The target was the addiction module toxin RelE from Leptonema illini.

Target sequence: MWELMPSGKYIRRFREYEKKHREELLAILANLEDLRAALDSGARPALIQAGFLHREPMGVLAVDQTGSKGRKKETRLYVFAAETDCVLHLITIGDKNSQPSDIQFCKEFVGSLRRRDTT

Starting binder sequence: SSSFSKKEKEEIMKELKEERRAIFEELVKFLKKRAKGEKAGDHESKEEEEEEDEIFDEFFDALEPILKALEAMEEAD

The predicted pose of the binder on its target:
Amino acid sequence: MWELMPSGKYIRRFREYEKKHREELLAILANLEDLRAALDSGARPALIQAGFLHREPMGVLAVDQTGSKGRKKETRLYVFAAETDCVLHLITIGDKNSQPSDIQFCKEFVGSLRRRDTT
Amino acid sequence: SSSFSKKEKEEIMKELKEERRAIFEELVKFLKKRAKGEKAGDHESKEEEEEEDEIFDEFFDALEPILKALEAMEEAD
């Protein structure tokens, strides 16, 4: 059973999106449930394929709203599946405008996790 | 800050992260329950919607001091 672990930044962004973009957030959360179910079935993070998944550097995955009706969707939820302890880190949420900084934050987040494992 | 060892600081942060996670999980459960009621076509009064919004704000009010404490401790590293 994979454990969901929100970061502080994720929680702050979650509040923003819950207030202003609730329907988009709910769609992403449904897709996140599908990702967690695939992990719980034993799928390896690197091999999971779904239309709502985008692969980013350092094993980061972005979950979007693919499957939503009638509108262009720009919101992405960034996660990292740490296989050693079966923790799905919920790193941050963003849109197209924040994507470069979101990806950089995710790389630093994963890098920090790996440094703690070596010390 | 200077009164805590590295080990004590890590233990305090672990406890705060566990509390943060627990409160956030309850918030997400509430959000999903509310969303299921809306999809099922349940009619909610304006007063009921306002009460649910207040509950969301209460969750974030409980989270805020924990978020601030963790941010301060992480910046001191």
């Amino acid at each position: 059973m994979w454990e969901l672990m929100p970061s502080g930044k994720y929680i702050r962004r979650f509040r923003e999106y819950e207030k202003k973009h609730r329907e988009e957030l709910l769609a992403i959360l449904a897709n996140l449930e599908d990702l967690r179910a695939a992990l719980d079935s034993g799928a390896r993070p690197a091999l999971i394929q779904a239309g709502f998944l985008h692969r980013e550097p350092m094993g980061v995955l972005a979950v979007d709203q693919t499957g939503s009706k009638g509108r262009k969707k720009e919101t992405r939820l960034y996660v990292f599946a740490a296989e050693t302890d079966c923790v799905l880190h919920l790193i941050t949420i963003g849109d197209k405008n924040s994507q470069p900084s979101d990806i950089q934050f995710c790389k630093e987040f994963v890098g920090s996790l790996r440094r703690r494992d070596t010390t | 800050s200077s009164s805590f060892s590295k080990k004590e600081k890590e233990e305090i942060m672990k406890e705060l992260k566990e509390e943060r996670r627990a409160i956030f999980e309850e918030l997400v459960k509430f959000l999903k329950k509310r969303a299921k009621g809306e999809k099922a076509g349940d009619h909610e009064s304006k007063e009921e919607e306002e009460e649910e919004d207040e509950i969301f704000d209460e969750f974030f009010d409980a989270l805020e001091p924990i978020l601030k404490a963790l941010e301060a401790m992480e910046e001191a590293d």

Every structure and binding outcome described here was predicted by computation rather than measured.

## Mutant 1: L67W

With L67W, the binder's predicted hold on the target loosened sharply. In the starting design, L67 on the binder's second helix lay against target I11 and R12. With tryptophan there, the binder could not be placed reliably, which suggested that the bulky ring did not fit where leucine had.

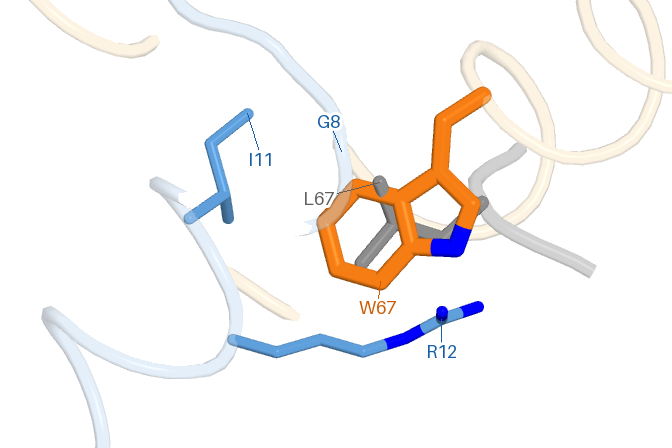
L67W beside target G8, I11 and R12, with the old side chain gray, the new one orange and target residues blue. These views use one predicted model apiece and draw its polar contacts as dashes; some don't hold up in repeat predictions, and the text doesn't count them.

## Mutant 2: R21P, V28M, F56A, L67Y

Introduced into the current lead, still the starting design, R21P, V28M, F56A and L67Y produced a large loss in predicted binding. Binder R21 had formed a salt bridge with target E3, while the other three had touched target F14, E18, I11 and R12. No dependable complex emerged. Proline may have distorted the first helix, but its effect was not isolated.

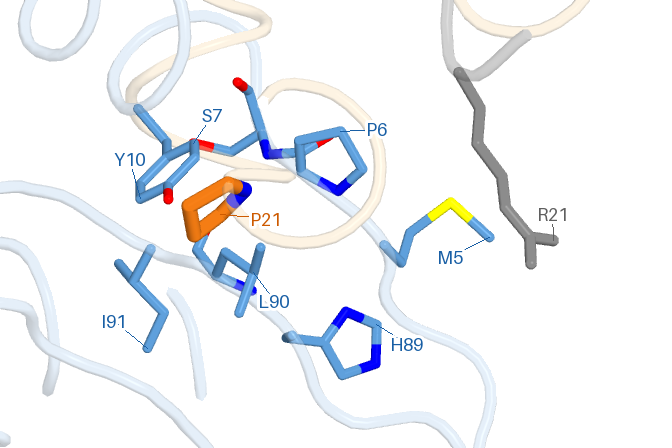
R21P, with the mutant laid onto the earlier pose near target M5, P6, S7 and Y10.

## Mutant 3: R21H, E25Y, F60W, L63M

The mutant carrying R21H, E25Y, F60W and L63M was predicted to bind far worse than the current lead. Binder H21 lost the salt bridge to target E3, and neither Y25 nor M63 found a steady partner. Binder W60 kept target I11 and R15 and added R12, but elsewhere the bridge from binder K32 to target E33 disappeared. No single mutation could be blamed.

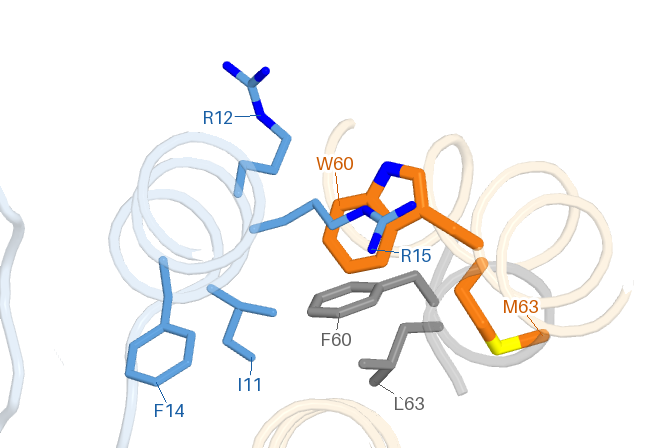
F60W and L63M with target I11, R12, F14 and R15.

## Mutant 4: K32H

For K32H, predicted binding moved in neither direction. Histidine on the first helix gave up lysine's salt bridge to target E33 and only grazed target L29. Either that bridge contributed little, or new contacts made up for it: binder R34 paired with target E18, and binder L63 settled against target I11. The mutation was not kept.

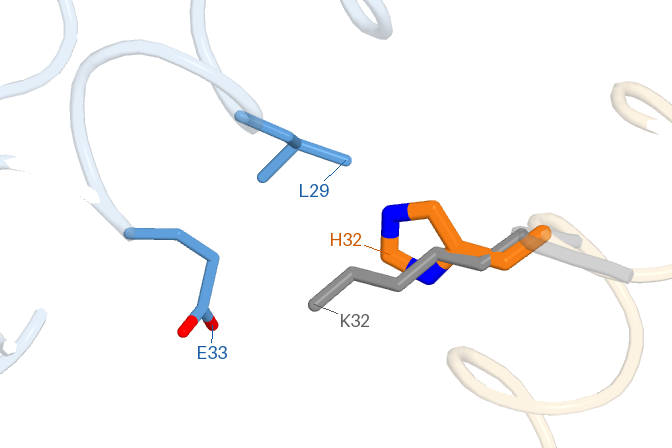
K32H with target L29 and E33.

## Mutant 5: R20T

Per the model, R20T severely impaired recognition of the target. R20, on the binder's first helix, had hydrogen-bonded to the backbone of target P6 and rested against S7 and I11. The mutant had no trustworthy binding position. Threonine is short and polar, and probably lost those contacts without supplying a useful substitute.

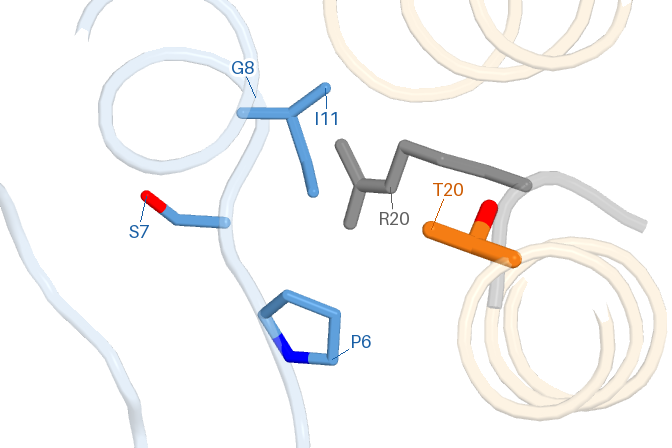
R20T with target P6, S7, G8 and I11.

## Mutant 6: E71W

With E71W, the modelled grip on the target became much weaker. E71, toward the end of the binder's second helix, had formed a salt bridge with target R12, whereas tryptophan made no lasting contact. The likely cost was a charge pair surrendered with no packing in return.

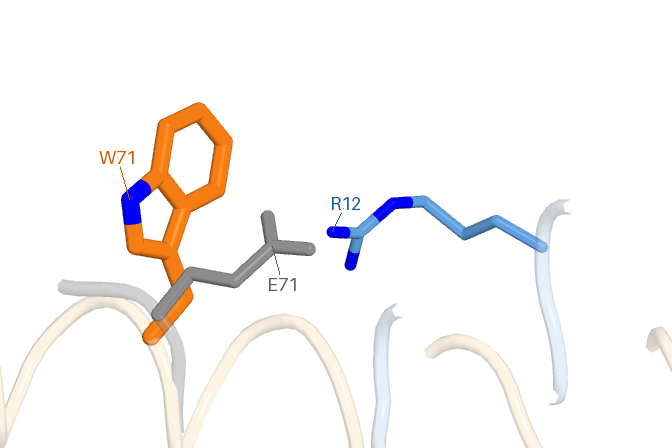
E71W with target R12.

## Mutant 7: E38Q

Placed in the current lead, E38Q produced no net change in computed binding. E38 on the binder's first helix had only brushed target R22, and glutamine had no stable partner. The charge appeared to matter little at such a marginal contact, and the lead stayed as it was.

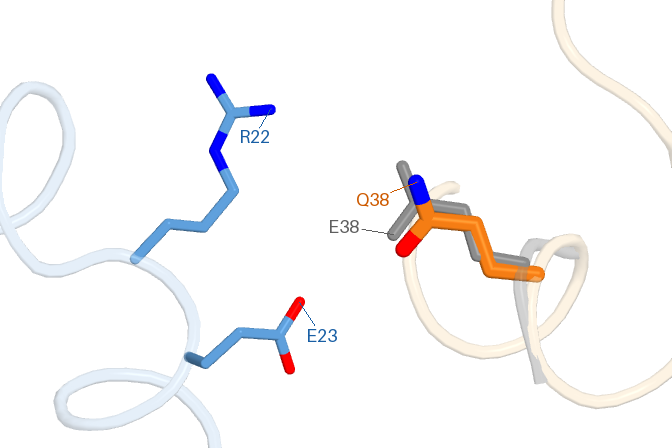
E38Q with target R22 and E23.

## Mutant 8: E64M

The E64M mutant was compared with the current lead, and its predicted binding was judged far worse. Like E71, E64 on the binder's second helix had been salt-bridged to target R12. Uncharged methionine could not replace that interaction, and the complex became uncertain, suggesting that this design relied on both acidic partners for the arginine.

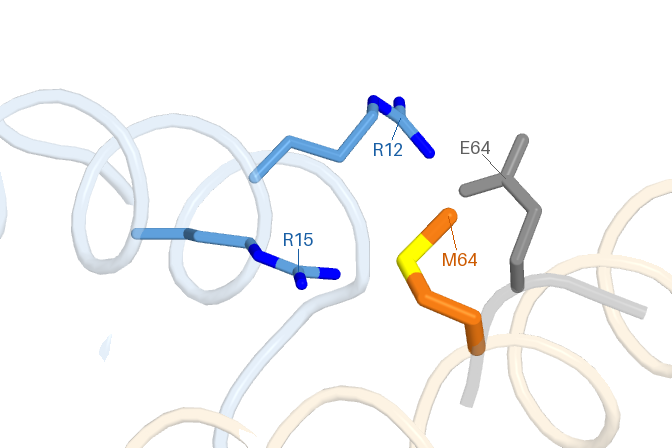
E64M with target R12 and R15.

## Mutant 9: R20N, F24W, F56L, E64S

For R20N, F24W, F56L and E64S together, predicted binding went steeply downward. The binder sat differently on the target. Its F24 had nestled among target P6, Y10, I11 and F14, but W24 lay against target L4, L32, E33 and R36. Binder position 56 moved from target E18 to R22 and L26, while binder N20 and S64 held no steady contacts. Which mutation drove the rearrangement was unresolved.

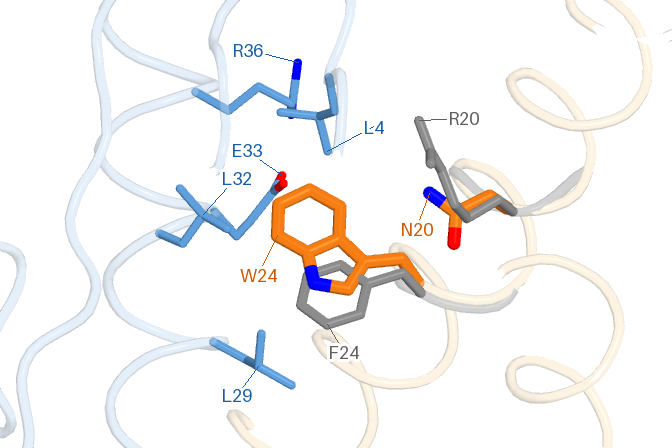
F24W and R20N, with the old binder laid onto the new pose near target L4, L29, L32, E33 and R36.

## Mutant 10: L27M, K32E, R34K, K68A

According to the model, L27M, K32E, R34K and K68A impaired recognition of the target. Binder M27 still met target F14, binder K34 remained near the like-charged target R22, and binder position 68 stayed marginal. The clearest change was K32E, which turned a salt bridge with target E33 into a meeting of negative charges. Repulsion was a plausible cause, though not tested alone.

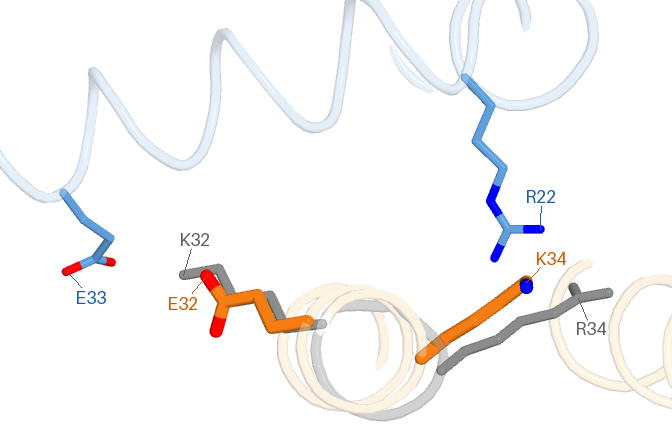
K32E and R34K with target R22 and E33.

## Mutant 11: E71L

With E71L, the binder's expected hold slackened greatly. The salt bridge to target R12 was no longer possible, and no reliable bound arrangement was found. Since leucine suits a helix and is smaller than tryptophan, the missing negative charge explained both results at this position better than bulk did.

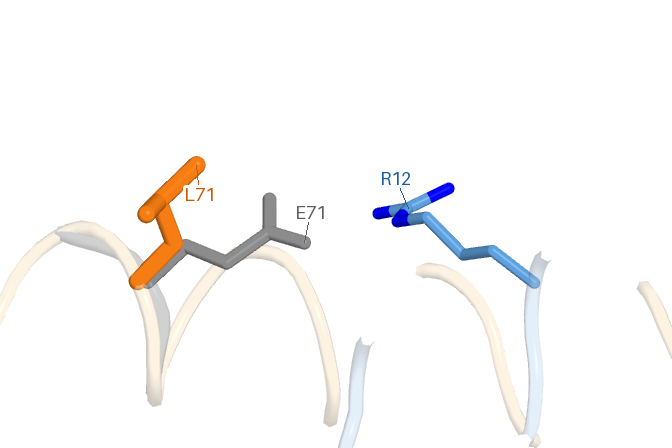
E71L, with the mutant laid onto the earlier pose beside target R12.

## Mutant 12: F60V, L63Y, L67A, K68S

Introduced into the current lead's second helix, F60V, L63Y, L67A and K68S caused a large drop in predicted binding. Binder V60 still touched target I11 and R15, but A67 lost leucine's packing and S68 had no steady contact. The binder shifted, and its Y63 hydrogen-bonded to the backbone of target P6 while its R20 lost that bond. The new contact thus came alongside the loss of established ones.

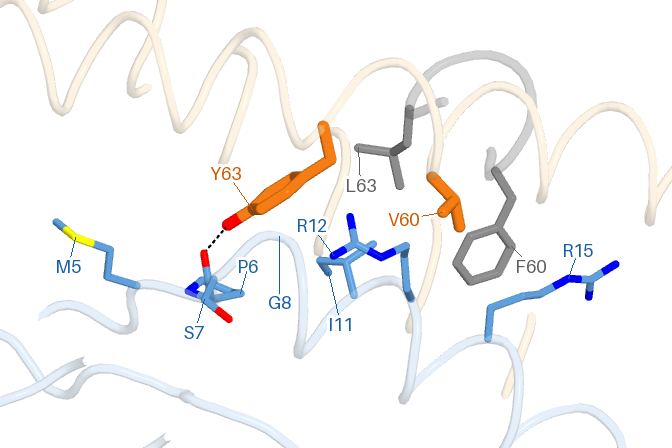
F60V and L63Y with target P6, G8, I11, R12 and R15.

## Mutant 13: L31Y

Set against the current lead, the L31Y mutant was judged about equivalent in modelled binding. Leucine on the first helix had touched target F14 and L26. Tyrosine added target E18, L25 and L29, with a hydrogen bond to the E18 backbone. Binder F56 lost its own contact with that glutamate, however, possibly cancelling the benefit. Leucine was retained.

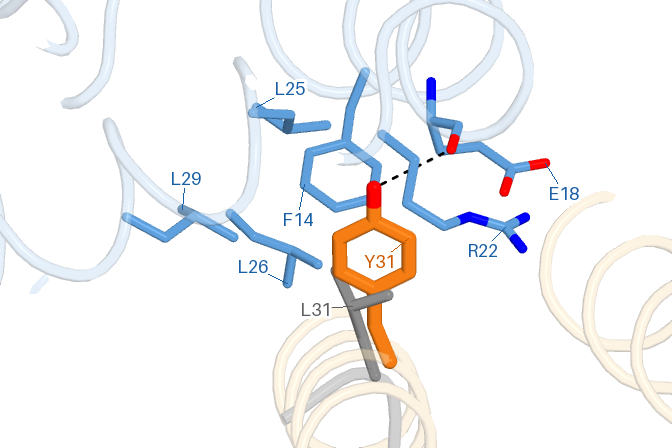
L31Y with target F14, E18, L25, L26 and L29.

## Mutant 14: F60Y

For F60Y, the direction of predicted binding was upward. Phenylalanine on the second helix had leaned on target I11 and R15. Tyrosine lay along target R15 and K19 and hydrogen-bonded to E18, so its hydroxyl seemed to suit this charged patch while the ring preserved packing. Binder F56 also reached target R22, and binder L67 reached target G8. This mutant became the current lead.

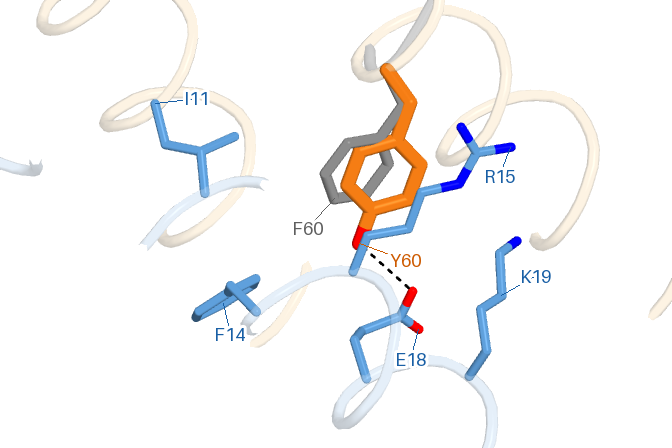
F60Y with target I11, F14, R15, E18 and K19.

## Mutant 15: R20P, V28A, K68R, E71K

Per the model, adding R20P, V28A, K68R and E71K to the F60Y lead badly impaired recognition. No credible complex remained to inspect. Proline could have disrupted the first helix, alanine offered less surface to target F14, and lysine at binder position 71 reversed the charge facing target R12. Any of these might have contributed.

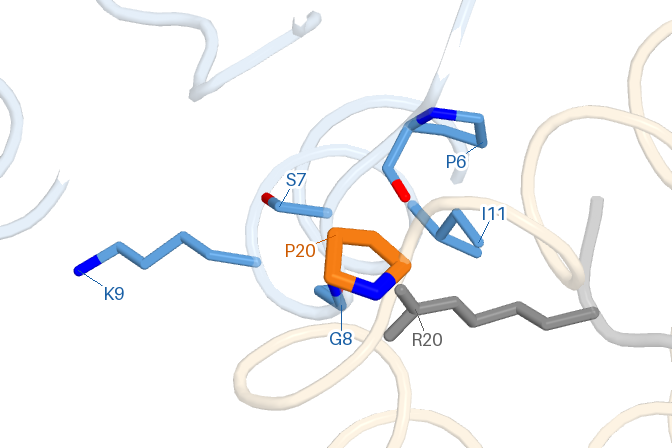
R20P, with the mutant laid onto the earlier pose near target P6, S7, G8 and I11.

## Mutant 16: F24H

With F24H, the predicted hold on the target was essentially unchanged. Histidine on the first helix kept contact with target P6, Y10 and F14, lost I11, and formed a hydrogen bond to Y10. Binder L31 and L67 also shed some contacts, though L31 gained target L25. The polar bond may have offset the reduced packing. The lead kept phenylalanine.

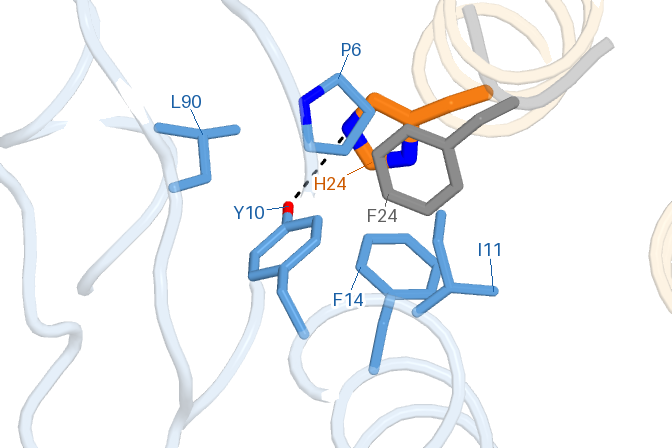
F24H with target P6, Y10, I11, F14 and L90.

## Mutant 17: K17R

Made in the current lead, K17R brought no net change in expected binding. Both lysine and arginine at this first-helix position placed a positive charge near target R116, so any repulsion presumably persisted. Binder L67 lost its contact with target G8, and the lead was not replaced.

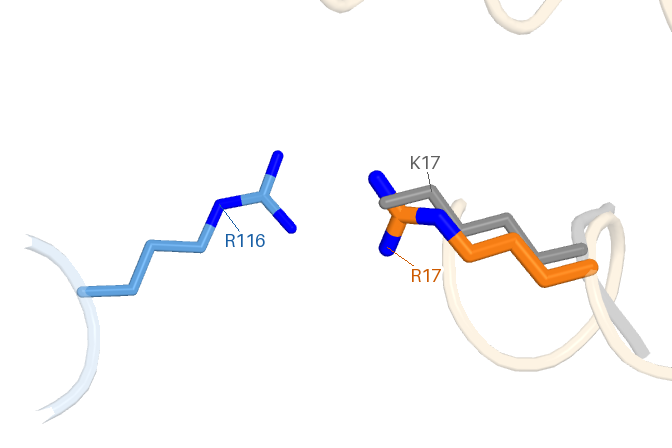
K17R with target R116.

## Mutant 18: L67H

The L67H mutant was judged worse than the current lead in computed binding. Histidine kept contact with target G8 and R12 and hydrogen-bonded to R12, but no longer covered target I11. Binder R21 also lost its packing against target E3. The new bond apparently did not repay the loss of leucine's hydrophobic fit.

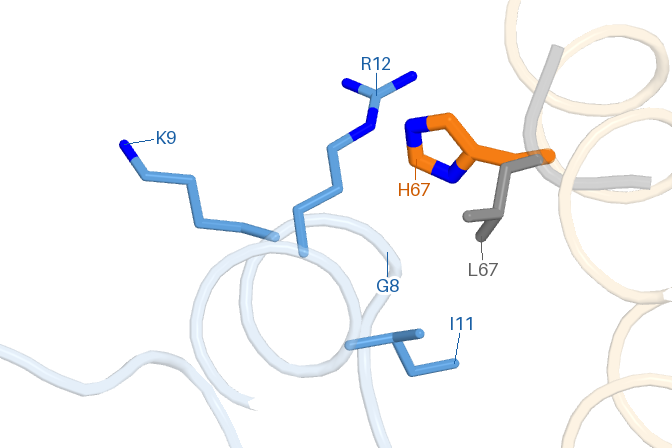
L67H with target G8, K9, I11 and R12.

## Mutant 19: K17R, R20I, R21I, F24H

For K17R, R20I, R21I and F24H, all on the first helix, predicted binding moved upward. Binder R17 now rested on target M5 instead of sitting near R116. Binder I20 traded the backbone hydrogen bond to target P6 for packing against M5 and P6. Binder I21 gave up the salt bridge to target E3 but still touched E3 and M5, and binder H24 again hydrogen-bonded to target Y10. Elsewhere, binder E74 met target R116 and binder Y60 met target F14.

K17R and F24H had each been neutral alone, which pointed to the isoleucines or to cooperation within the set. Hydrophobic packing around target M5 plausibly replaced the lost polar interactions, as threonine alone at position 20 had not. All four mutations were carried forward.

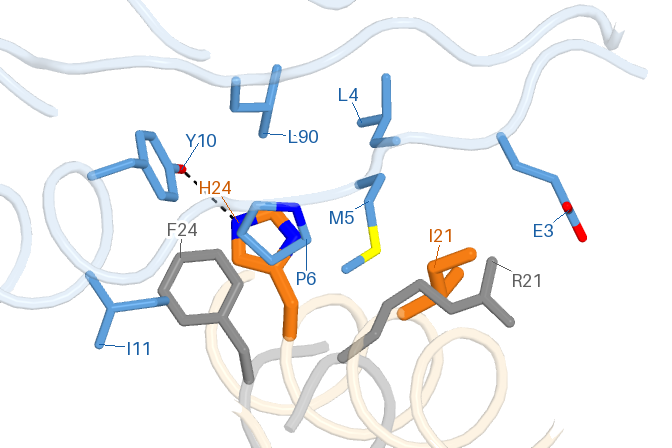
F24H and R21I with target E3, M5, P6 and Y10.

## The final design

Mutant 19 was predicted to be the best overall, carrying K17R, R20I, R21I, F24H and F60Y relative to the start, and its interface was modelled with confidence.

Final binder sequence: SSSFSKKEKEEIMKELREEIIAIHEELVKFLKKRAKGEKAGDHESKEEEEEEDEIFDEFYDALEPILKALEAMEEAD

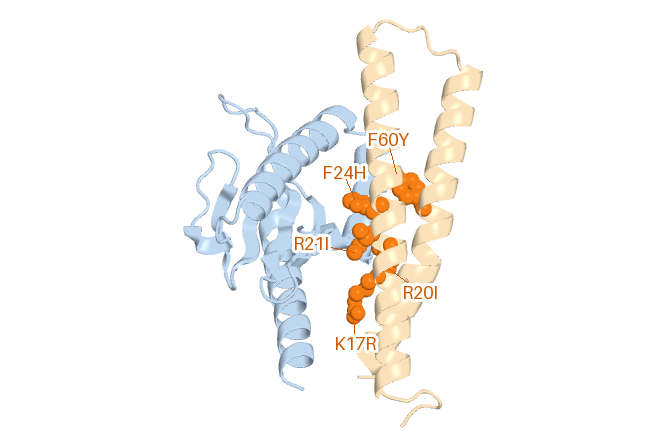
The whole final complex, with the target pale blue, the binder pale orange and side chains that differ from the start as orange spheres.

On the binder's first helix, the predictions favored packing around target M5 and P6, supplied jointly by R17, I20 and I21. They accepted phenylalanine or histidine at position 24, beside target Y10. Nonpolar binder residues L27, V28, L31 and A35 covered target F14, L25 and L26. On the second helix, they favored tyrosine at position 60, against target R15, and leucine at 67, against target I11.

They also favored acidic residues facing the target's arginines. In the final complex, binder E38 and E52 paired with target R22, binder D57 with target R15, and binder E74 with target R116. Glutamates at binder positions 64 and 71 were best kept, since replacing either was very costly in the starting design, although their bridges to target R12 were absent from the final model.

The predictions disfavored tryptophan or histidine at binder position 67, hydrophobic replacements at 64 and 71, and threonine at 20. Prolines in the first helix and a negative charge facing target E33 also looked unfavorable, though these appeared only alongside other mutations.